User: The target is VapC, a bacterial ribonuclease, and the binder is a 78-residue minibinder.

Target sequence: MIVADTNLLIYLYVQGDRTADSEAVLRRDATWAVPLLWRSEFRNALIGLVRKEFVQLEKAVAIVDEAERWLAGREYSVISRHVLTLAEHSGCSAYDCEFVALAQDLGVPLVTTDQRVLKAFPDLAVSPQTFLG

Starting binder: QKDYSVYIRFLAIYAVIYFSEAGASEEELDEIFKKIDELRAKNDLEAFYEYLIEAARNSKFQPEELARKITEAYEEAQ

Computed backbone of the complex, before any changes:
Amino acid sequence: MIVADTNLLIYLYVQGDRTADSEAVLRRDATWAVPLLWRSEFRNALIGLVRKEFVQLEKAVAIVDEAERWLAGREYSVISRHVLTLAEHSGCSAYDCEFVALAQDLGVPLVTTDQRVLKAFPDLAVSPQTFLG
Amino acid sequence: QKDYSVYIRFLAIYAVIYFSEAGASEEELDEIFKKIDELRAKNDLEAFYEYLIEAARNSKFQPEELARKITEAYEEAQ
Repeated sequence: MIVADTNLLIYLYVQGDRTADSEAVLRRDATWAVPLLWRSEFRNALIGLVRKEFVQLEKAVAIVDEAERWLAGREYSVISRHVLTLAEHSGCSAYDCEFVALAQDLGVPLVTTDQRVLKAFPDLAVSPQTFLG
Repeated sequence: QKDYSVYIRFLAIYAVIYFSEAGASEEELDEIFKKIDELRAKNDLEAFYEYLIEAARNSKFQPEELARKITEAYEEAQ
């Protein structure tokens, strides 16, 4: 099991330069967990791609529906005090620290491309490349 | 034809999740994905569908559920 950041999900569903990395992560471990915040971040990322005309709105809706169907049983809440403590100590955003808090609670790696998170939590957060070895 | 690319991707992702949960090794998944990538590059939704249906039916796990979901996705792409 891994905690996946929202960008890893975008790479998986929207063909681009990092899609191959996200597919390899999925092949290595198909059990992805996410904090409930992922829904808001995923929608925001997809509408950004729609506004830039990289994805049609109808396809973005289909992507959201499919990803939410897959992850419905793998969404978790996190404890606010835990998130705020991590954010204050690390300097990372509260949004990023929801993913970190979940990975700590589940005892699994957080797979992310965010360099600030990787630097702040080197014993927990791993890049796709490091995860794959 | 470009309208199929999103649905082909959904099917590929779903197949990875299904076969991984069904106990396929990383090597078995890699072989399946190499074939899927080949068929996706041809943008041949029917050949892709037929490959996934046969792979699902040759699975020793719950092949009927995967085949049903593959068929539903194929019909939506029509």

What is the site like?

Reply: It is mostly helical. The target's Leu12, Tyr13, Leu26, Ala62, Ile63 and Trp70 offer hydrophobic surface among charged residues such as Glu23, Arg27, Arg28, Lys59, Glu66 and Arg69. However believable, all structures and outcomes here are computed, not measured. Each mutant is compared with the template, the best design so far.

User: What does I13V do?

Reply: I13V scores below the template. In the binder's first helix, Ile13 rests against the target's Leu12 and Tyr13. Valine, one carbon smaller, reaches only Leu12. Contacts also shift elsewhere, but the thinner hydrophobic packing is a likely cause.

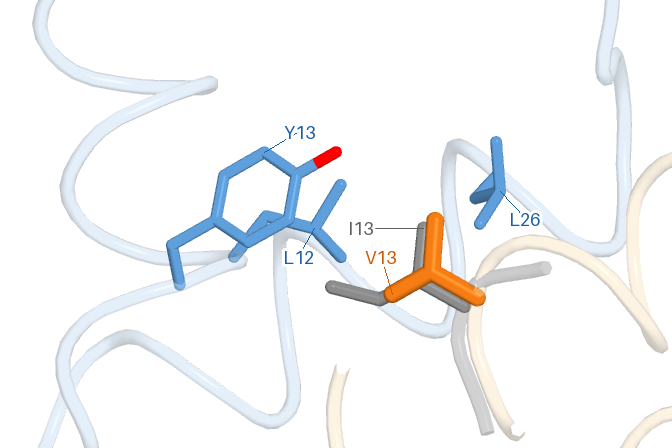
I13V is shown with the old side chain gray, the new one orange, and the target's Leu12, Tyr13 and Leu26 blue. The close-ups each come from a single predicted structure, whose polar contacts are dashed; the text follows the consensus of the predictions, so the two can differ.

User: And V6I with F10W?

Reply: That pair is far inferior by the score. On the binder's first helix, Val6 touches the target's Lys59, while Phe10 nestles among the target's Tyr13, Ala62, Ile63 and Glu66. The mutant cannot be placed reliably. Tryptophan may be too bulky, though the two mutations are not separated.

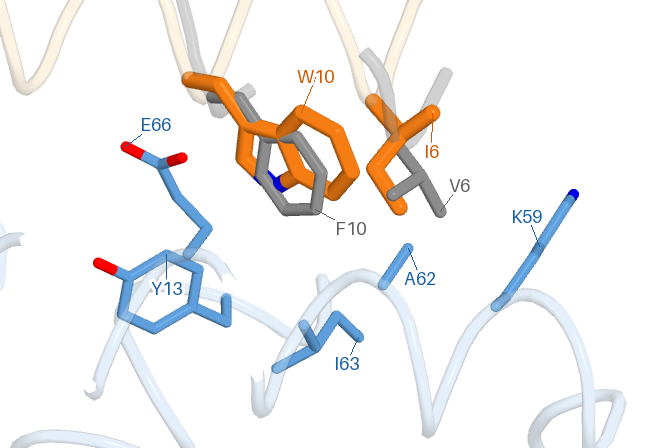
V6I and F10W appear with the target's Tyr13, Lys59, Ala62, Ile63 and Glu66.

User: What about F10Y?

Reply: F10Y scores far below the template, with no dependable model of the complex. Tyrosine adds only a hydroxyl, which suggests that the pocket around the binder's Phe10 lacks either room or a hydrogen-bond partner for it.

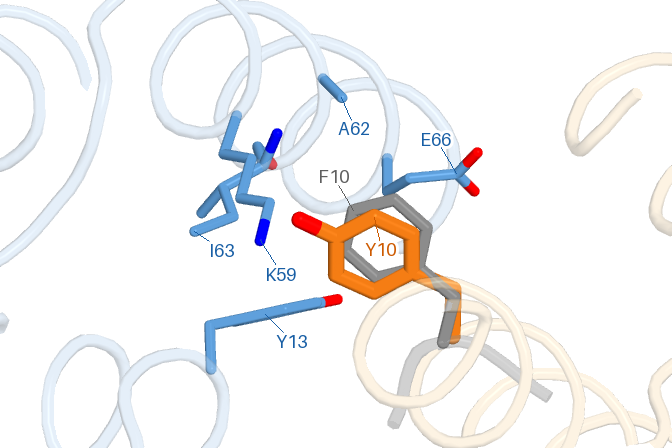
F10Y is drawn among the target's Tyr13, Lys59, Ala62, Ile63 and Glu66.

User: How does F10D fare?

Reply: By the score, F10D is greatly inferior, and its position on the target is uncertain. Aspartate gives up the ring's hydrophobic surface and would probably bring a negative charge close to the target's Glu66.

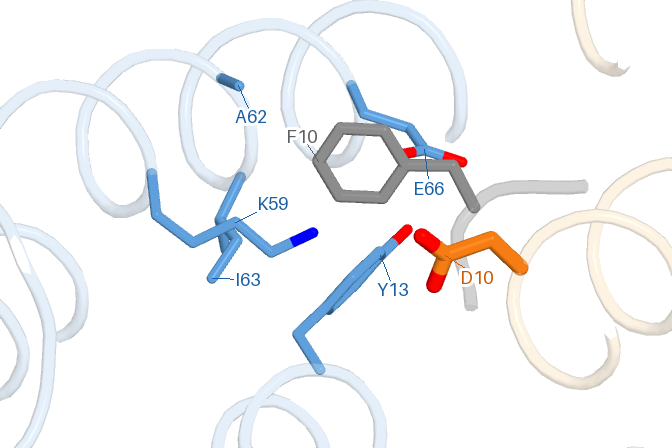
The target's Tyr13, Lys59, Ala62, Ile63 and Glu66 surround F10D.

User: What happens with I13L and L29D?

Reply: Together they score far below the template, and no trustworthy bound arrangement emerges. Leucine changes the branching of the side chain that meets the target's Leu12 and Tyr13. In the binder's second helix, aspartate replaces a leucine lying against the target's Arg27. Either change could spoil the packing.

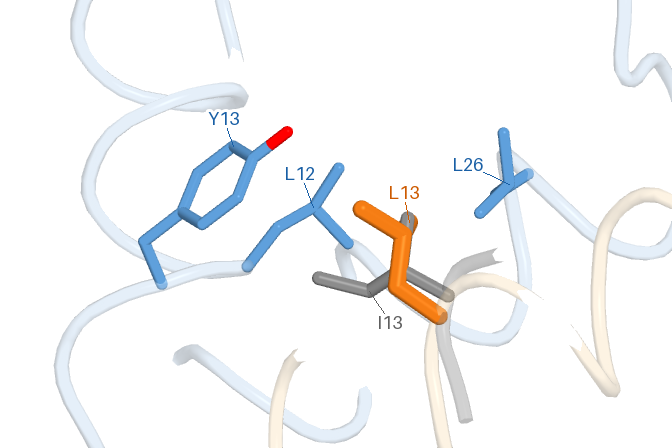
I13L is shown beside the target's Leu12, Tyr13 and Leu26.

User: And I13W with E26D?

Reply: This mutant is much inferior by the score and has no reliable placement. Tryptophan may crowd the target's Leu12 and Tyr13. The binder's Glu26, in the second helix, forms a salt bridge with the target's Arg28, which the shorter aspartate might struggle to reach. Neither can be blamed alone.

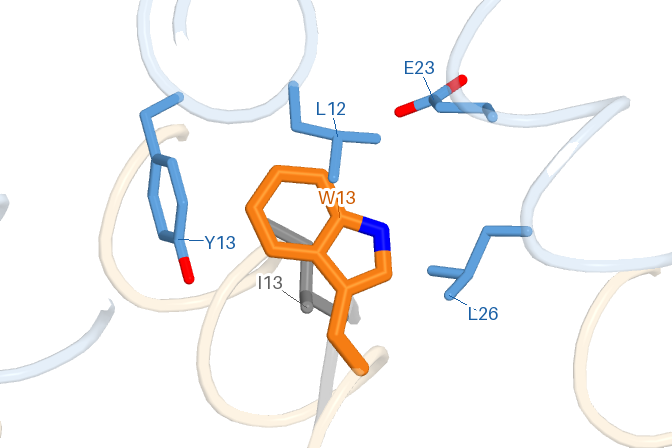
I13W appears with the target's Leu12, Tyr13, Glu23 and Leu26.

User: What does F10R do?

Reply: F10R scores far below the template, which is still the starting design. Arginine could in principle pair with the target's Glu66, but no convincing complex is predicted. Putting a charge where the ring meets the target's Tyr13, Ala62 and Ile63 probably costs too much.

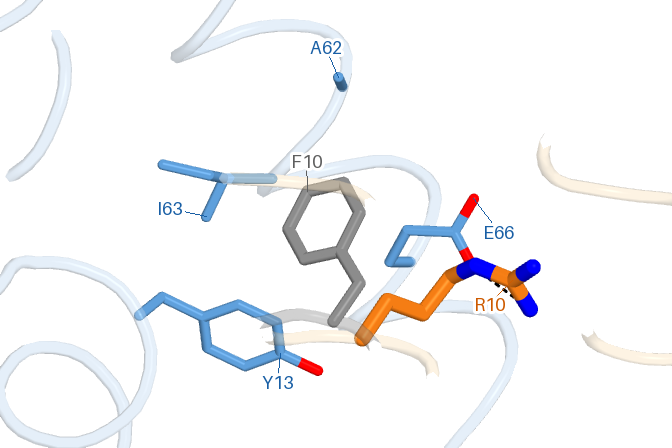
F10R is drawn with the target's Tyr13, Ala62, Ile63 and Glu66.

User: What about F10L with E76R?

Reply: The pair scores far above the template and replaces it. The binder's Leu10 keeps the same target neighbours as phenylalanine. In the fourth helix, Glu76 has no lasting contact, whereas Arg76 forms a salt bridge with the target's Glu66 and lies against its Arg69, despite the like charge. Salt bridges to the target's Arg74 and Glu23 from the binder's Glu21 and Arg40 disappear. A better pocket fit and the new charge pair may both contribute.

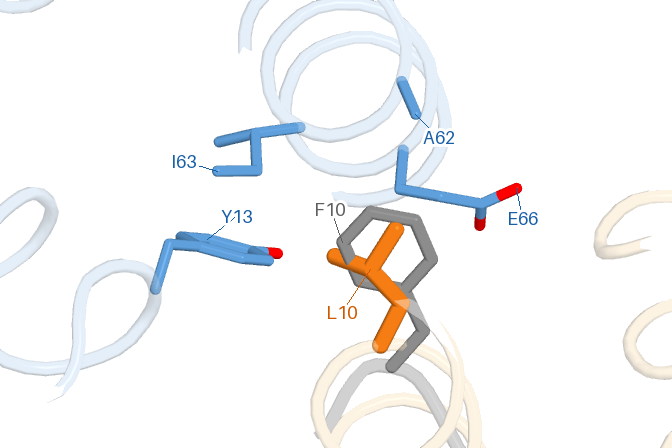
F10L is shown among the target's Tyr13, Ala62, Ile63 and Glu66.

User: How does R40I compare?

Reply: R40I is superior by the score and is carried forward. In the template, Arg40 of the binder's second helix touches and hydrogen-bonds to the target's Gln15. Isoleucine makes no persistent target contact, so the contacts do not explain the gain.

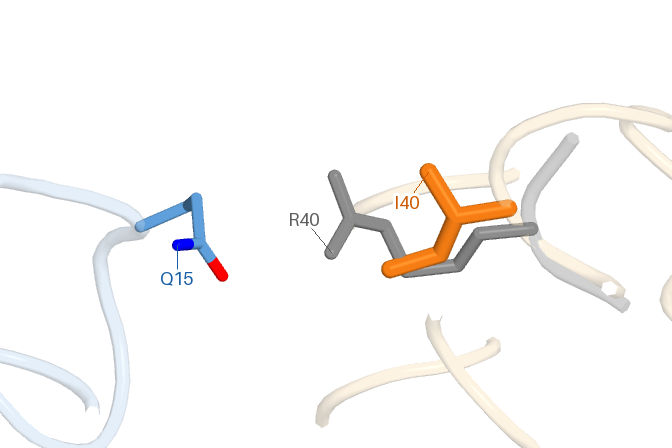
R40I appears with the target's Gln15.

User: And R9T?

Reply: R9T scores far below the template. From the binder's first helix, Arg9 engages the target through hydrogen bonds to the Leu12 backbone and Gln15, packing against Tyr13, and a salt bridge with Glu23. Threonine is short and uncharged, so it presumably cannot sustain this network, and the mutant's binding mode is unresolved.

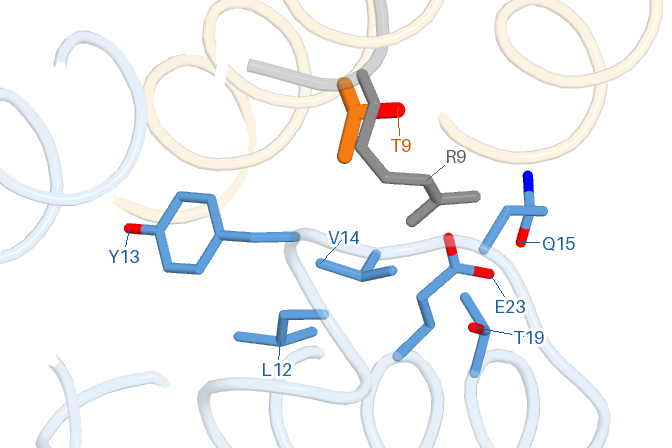
R9T is drawn near the target's Leu12, Tyr13, Gln15 and Glu23.

User: What do E26Y and F33E do together?

Reply: They are far inferior by the score, leaving no credible bound model. Tyrosine removes the charge with which the binder's Glu26 pairs with the target's Arg28. Phe33, also in the second helix, covers the target's Glu23, Leu26 and Arg27, and glutamate there might be repelled by Glu23. Either mutation could be responsible.

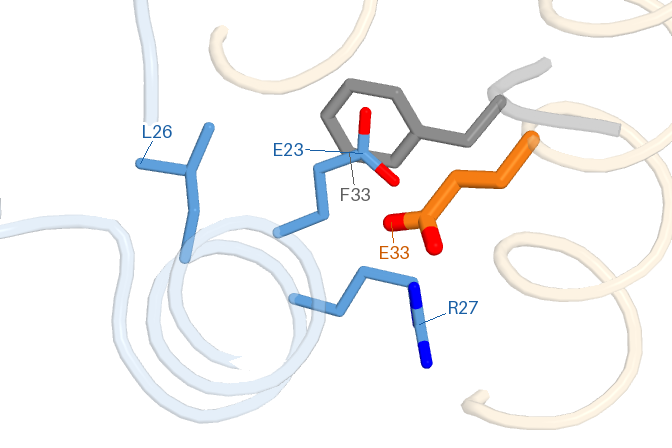
F33E, laid onto the earlier design's pose, is shown with the target's Glu23, Leu26 and Arg27.

User: What about L10F?

Reply: L10F scores below the template, so leucine stays. Both side chains meet the target's Tyr13, Ala62, Ile63 and Glu66. With phenylalanine, the binder's Asp3 and Tyr14 gain hydrogen bonds, but its Val6 loses touch with the target's Ile63. This reversal isolates a benefit from leucine, perhaps because the smaller residue lets the helix settle better.

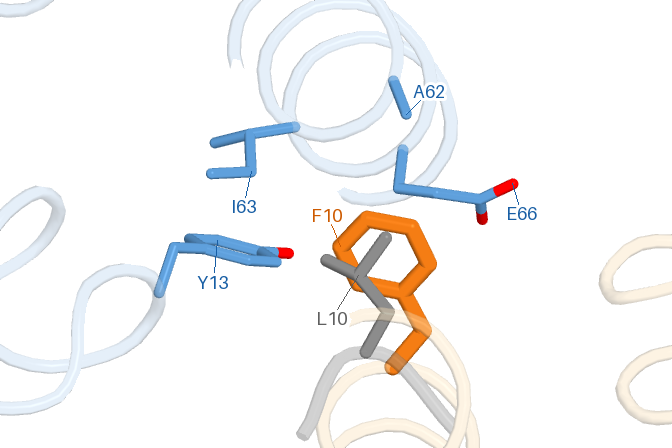
L10F appears among the target's Tyr13, Ala62, Ile63 and Glu66.

User: How does D3E fare?

Reply: D3E scores about level with the template and is not kept. Asp3, in a loop near the binder's N-terminus, only grazes the target's Lys59. Glutamate makes a salt bridge and a backbone hydrogen bond with it, but such contacts may be worth little where water competes for them.

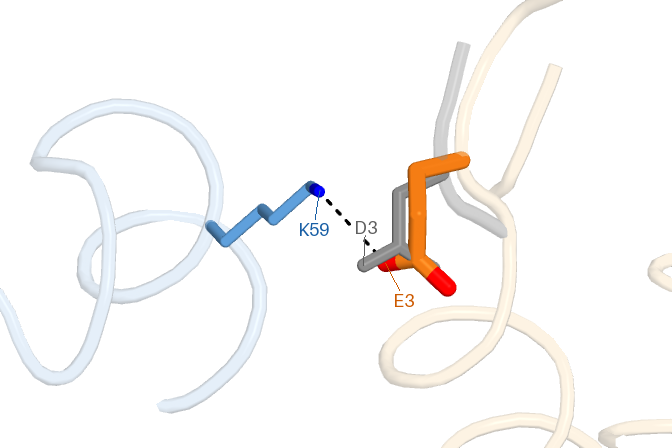
D3E is shown beside the target's Lys59.

User: And L10W with E26S?

Reply: This mutant scores far below the template. The binder's Trp10 touches the target's Ala62 and Glu66 but misses Tyr13 and Ile63. Its Ser26 still meets the target's Arg28, without the salt bridge or the Arg27 contact. The binder's Arg9 also loses hold of the target's Leu12 and Tyr13. Tryptophan may be displacing the first helix, though serine could share the blame.

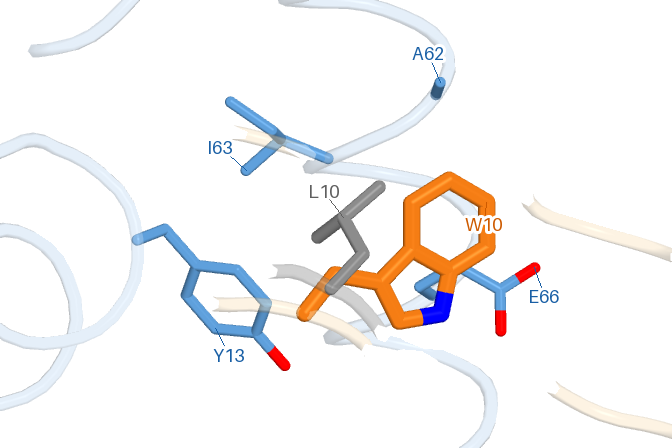
L10W is drawn with the target's Tyr13, Ala62, Ile63 and Glu66.

User: What happens with I17M and R76E?

Reply: By the score, the pair is greatly inferior. Met17, in the binder's first helix, rests on the target's Trp70 as isoleucine does. The binder's Glu76 gains a salt bridge with the target's Arg69 but now faces Glu66 with a like charge, and some second-helix packing is lost. The charge reversal is a plausible cause, although methionine's effect is not separated from it.

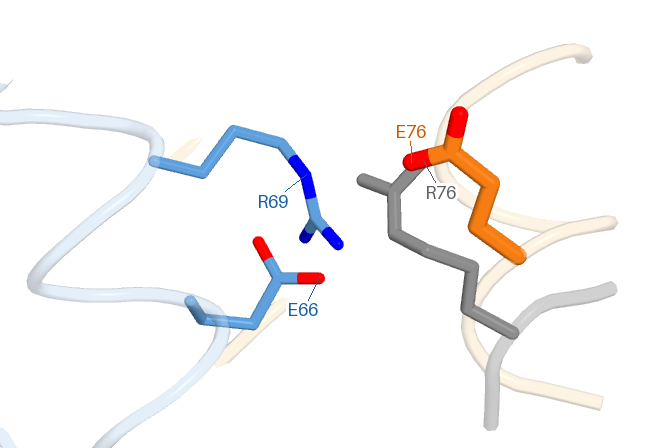
R76E appears with the target's Glu66 and Arg69.

User: What does A77L do?

Reply: A77L scores above the template and is kept. Ala77, in the binder's fourth helix, has no stable target contact, while leucine reaches the target's Glu66. The binder's Tyr14 also gains hydrogen bonds to that glutamate's side chain and backbone. Leucine may help by covering the nonpolar stem of Glu66 and steadying it.

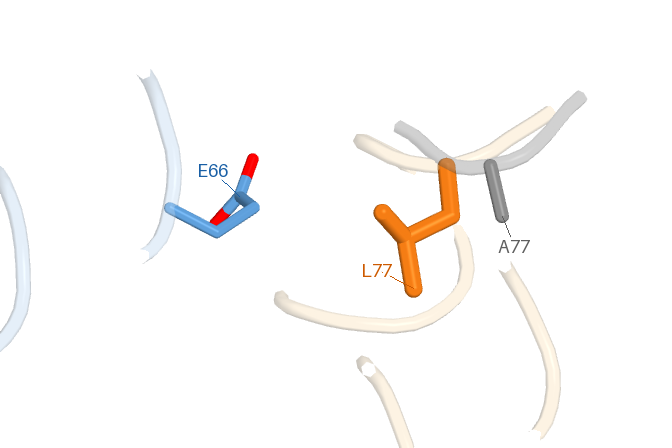
A77L is shown beside the target's Glu66.

User: And R9S?

Reply: R9S is far inferior by the score. Serine keeps none of arginine's contacts with the target's Leu12, Tyr13, Gln15 and Glu23, and the binder's Phe33 slips off the target's Leu26. As with threonine, lost reach and charge are the likely reasons.

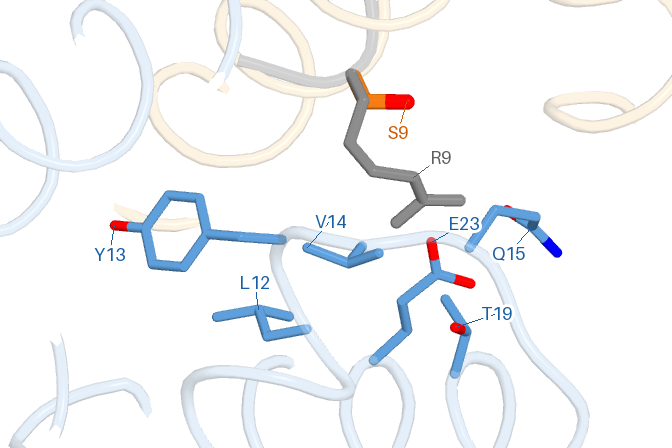
R9S is drawn near the target's Leu12, Tyr13, Gln15 and Glu23.

User: Which design is best overall?

Reply: The one carrying F10L, R40I, E76R and A77L. It scores far above the start, and its interface is predicted with confidence.

Its sequence: QKDYSVYIRLLAIYAVIYFSEAGASEEELDEIFKKIDELIAKNDLEAFYEYLIEAARNSKFQPEELARKITEAYERLQ

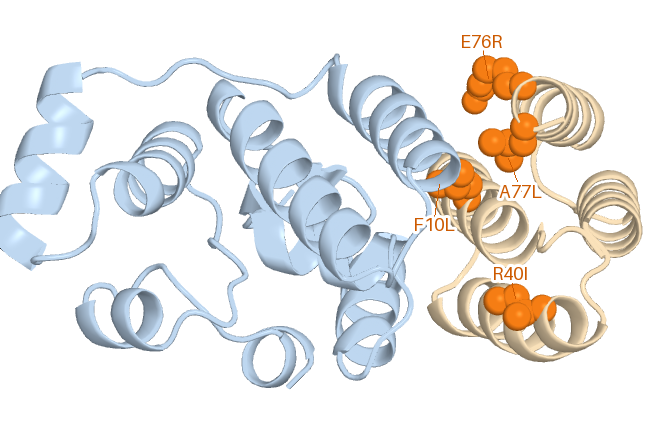
The whole final complex is shown with the target pale blue, the binder pale orange, and side chains that differ from the start as orange spheres.

User: What does this target want from a binder?

Reply: On the binder's first helix, the predictions favor arginine at 9, long and charged enough to link the target's Leu12 backbone, Gln15 and Glu23. Position 10 suits a moderately sized hydrophobic residue, leucine ahead of phenylalanine, and position 13 suits isoleucine over valine. Leucine is favored at 77, against the target's Glu66, and isoleucine over arginine at 40, for no evident contact reason.

Paired mutations give less certain support to the binder's Arg76 opposite the target's Glu66, and to its acidic Glu26 and hydrophobic Leu29 and Phe33 around the target's Arg27 and Arg28.

The predictions argue against short polar residues at binder position 9, against tyrosine or a charge at 10, and probably against tryptophan at 10 or 13.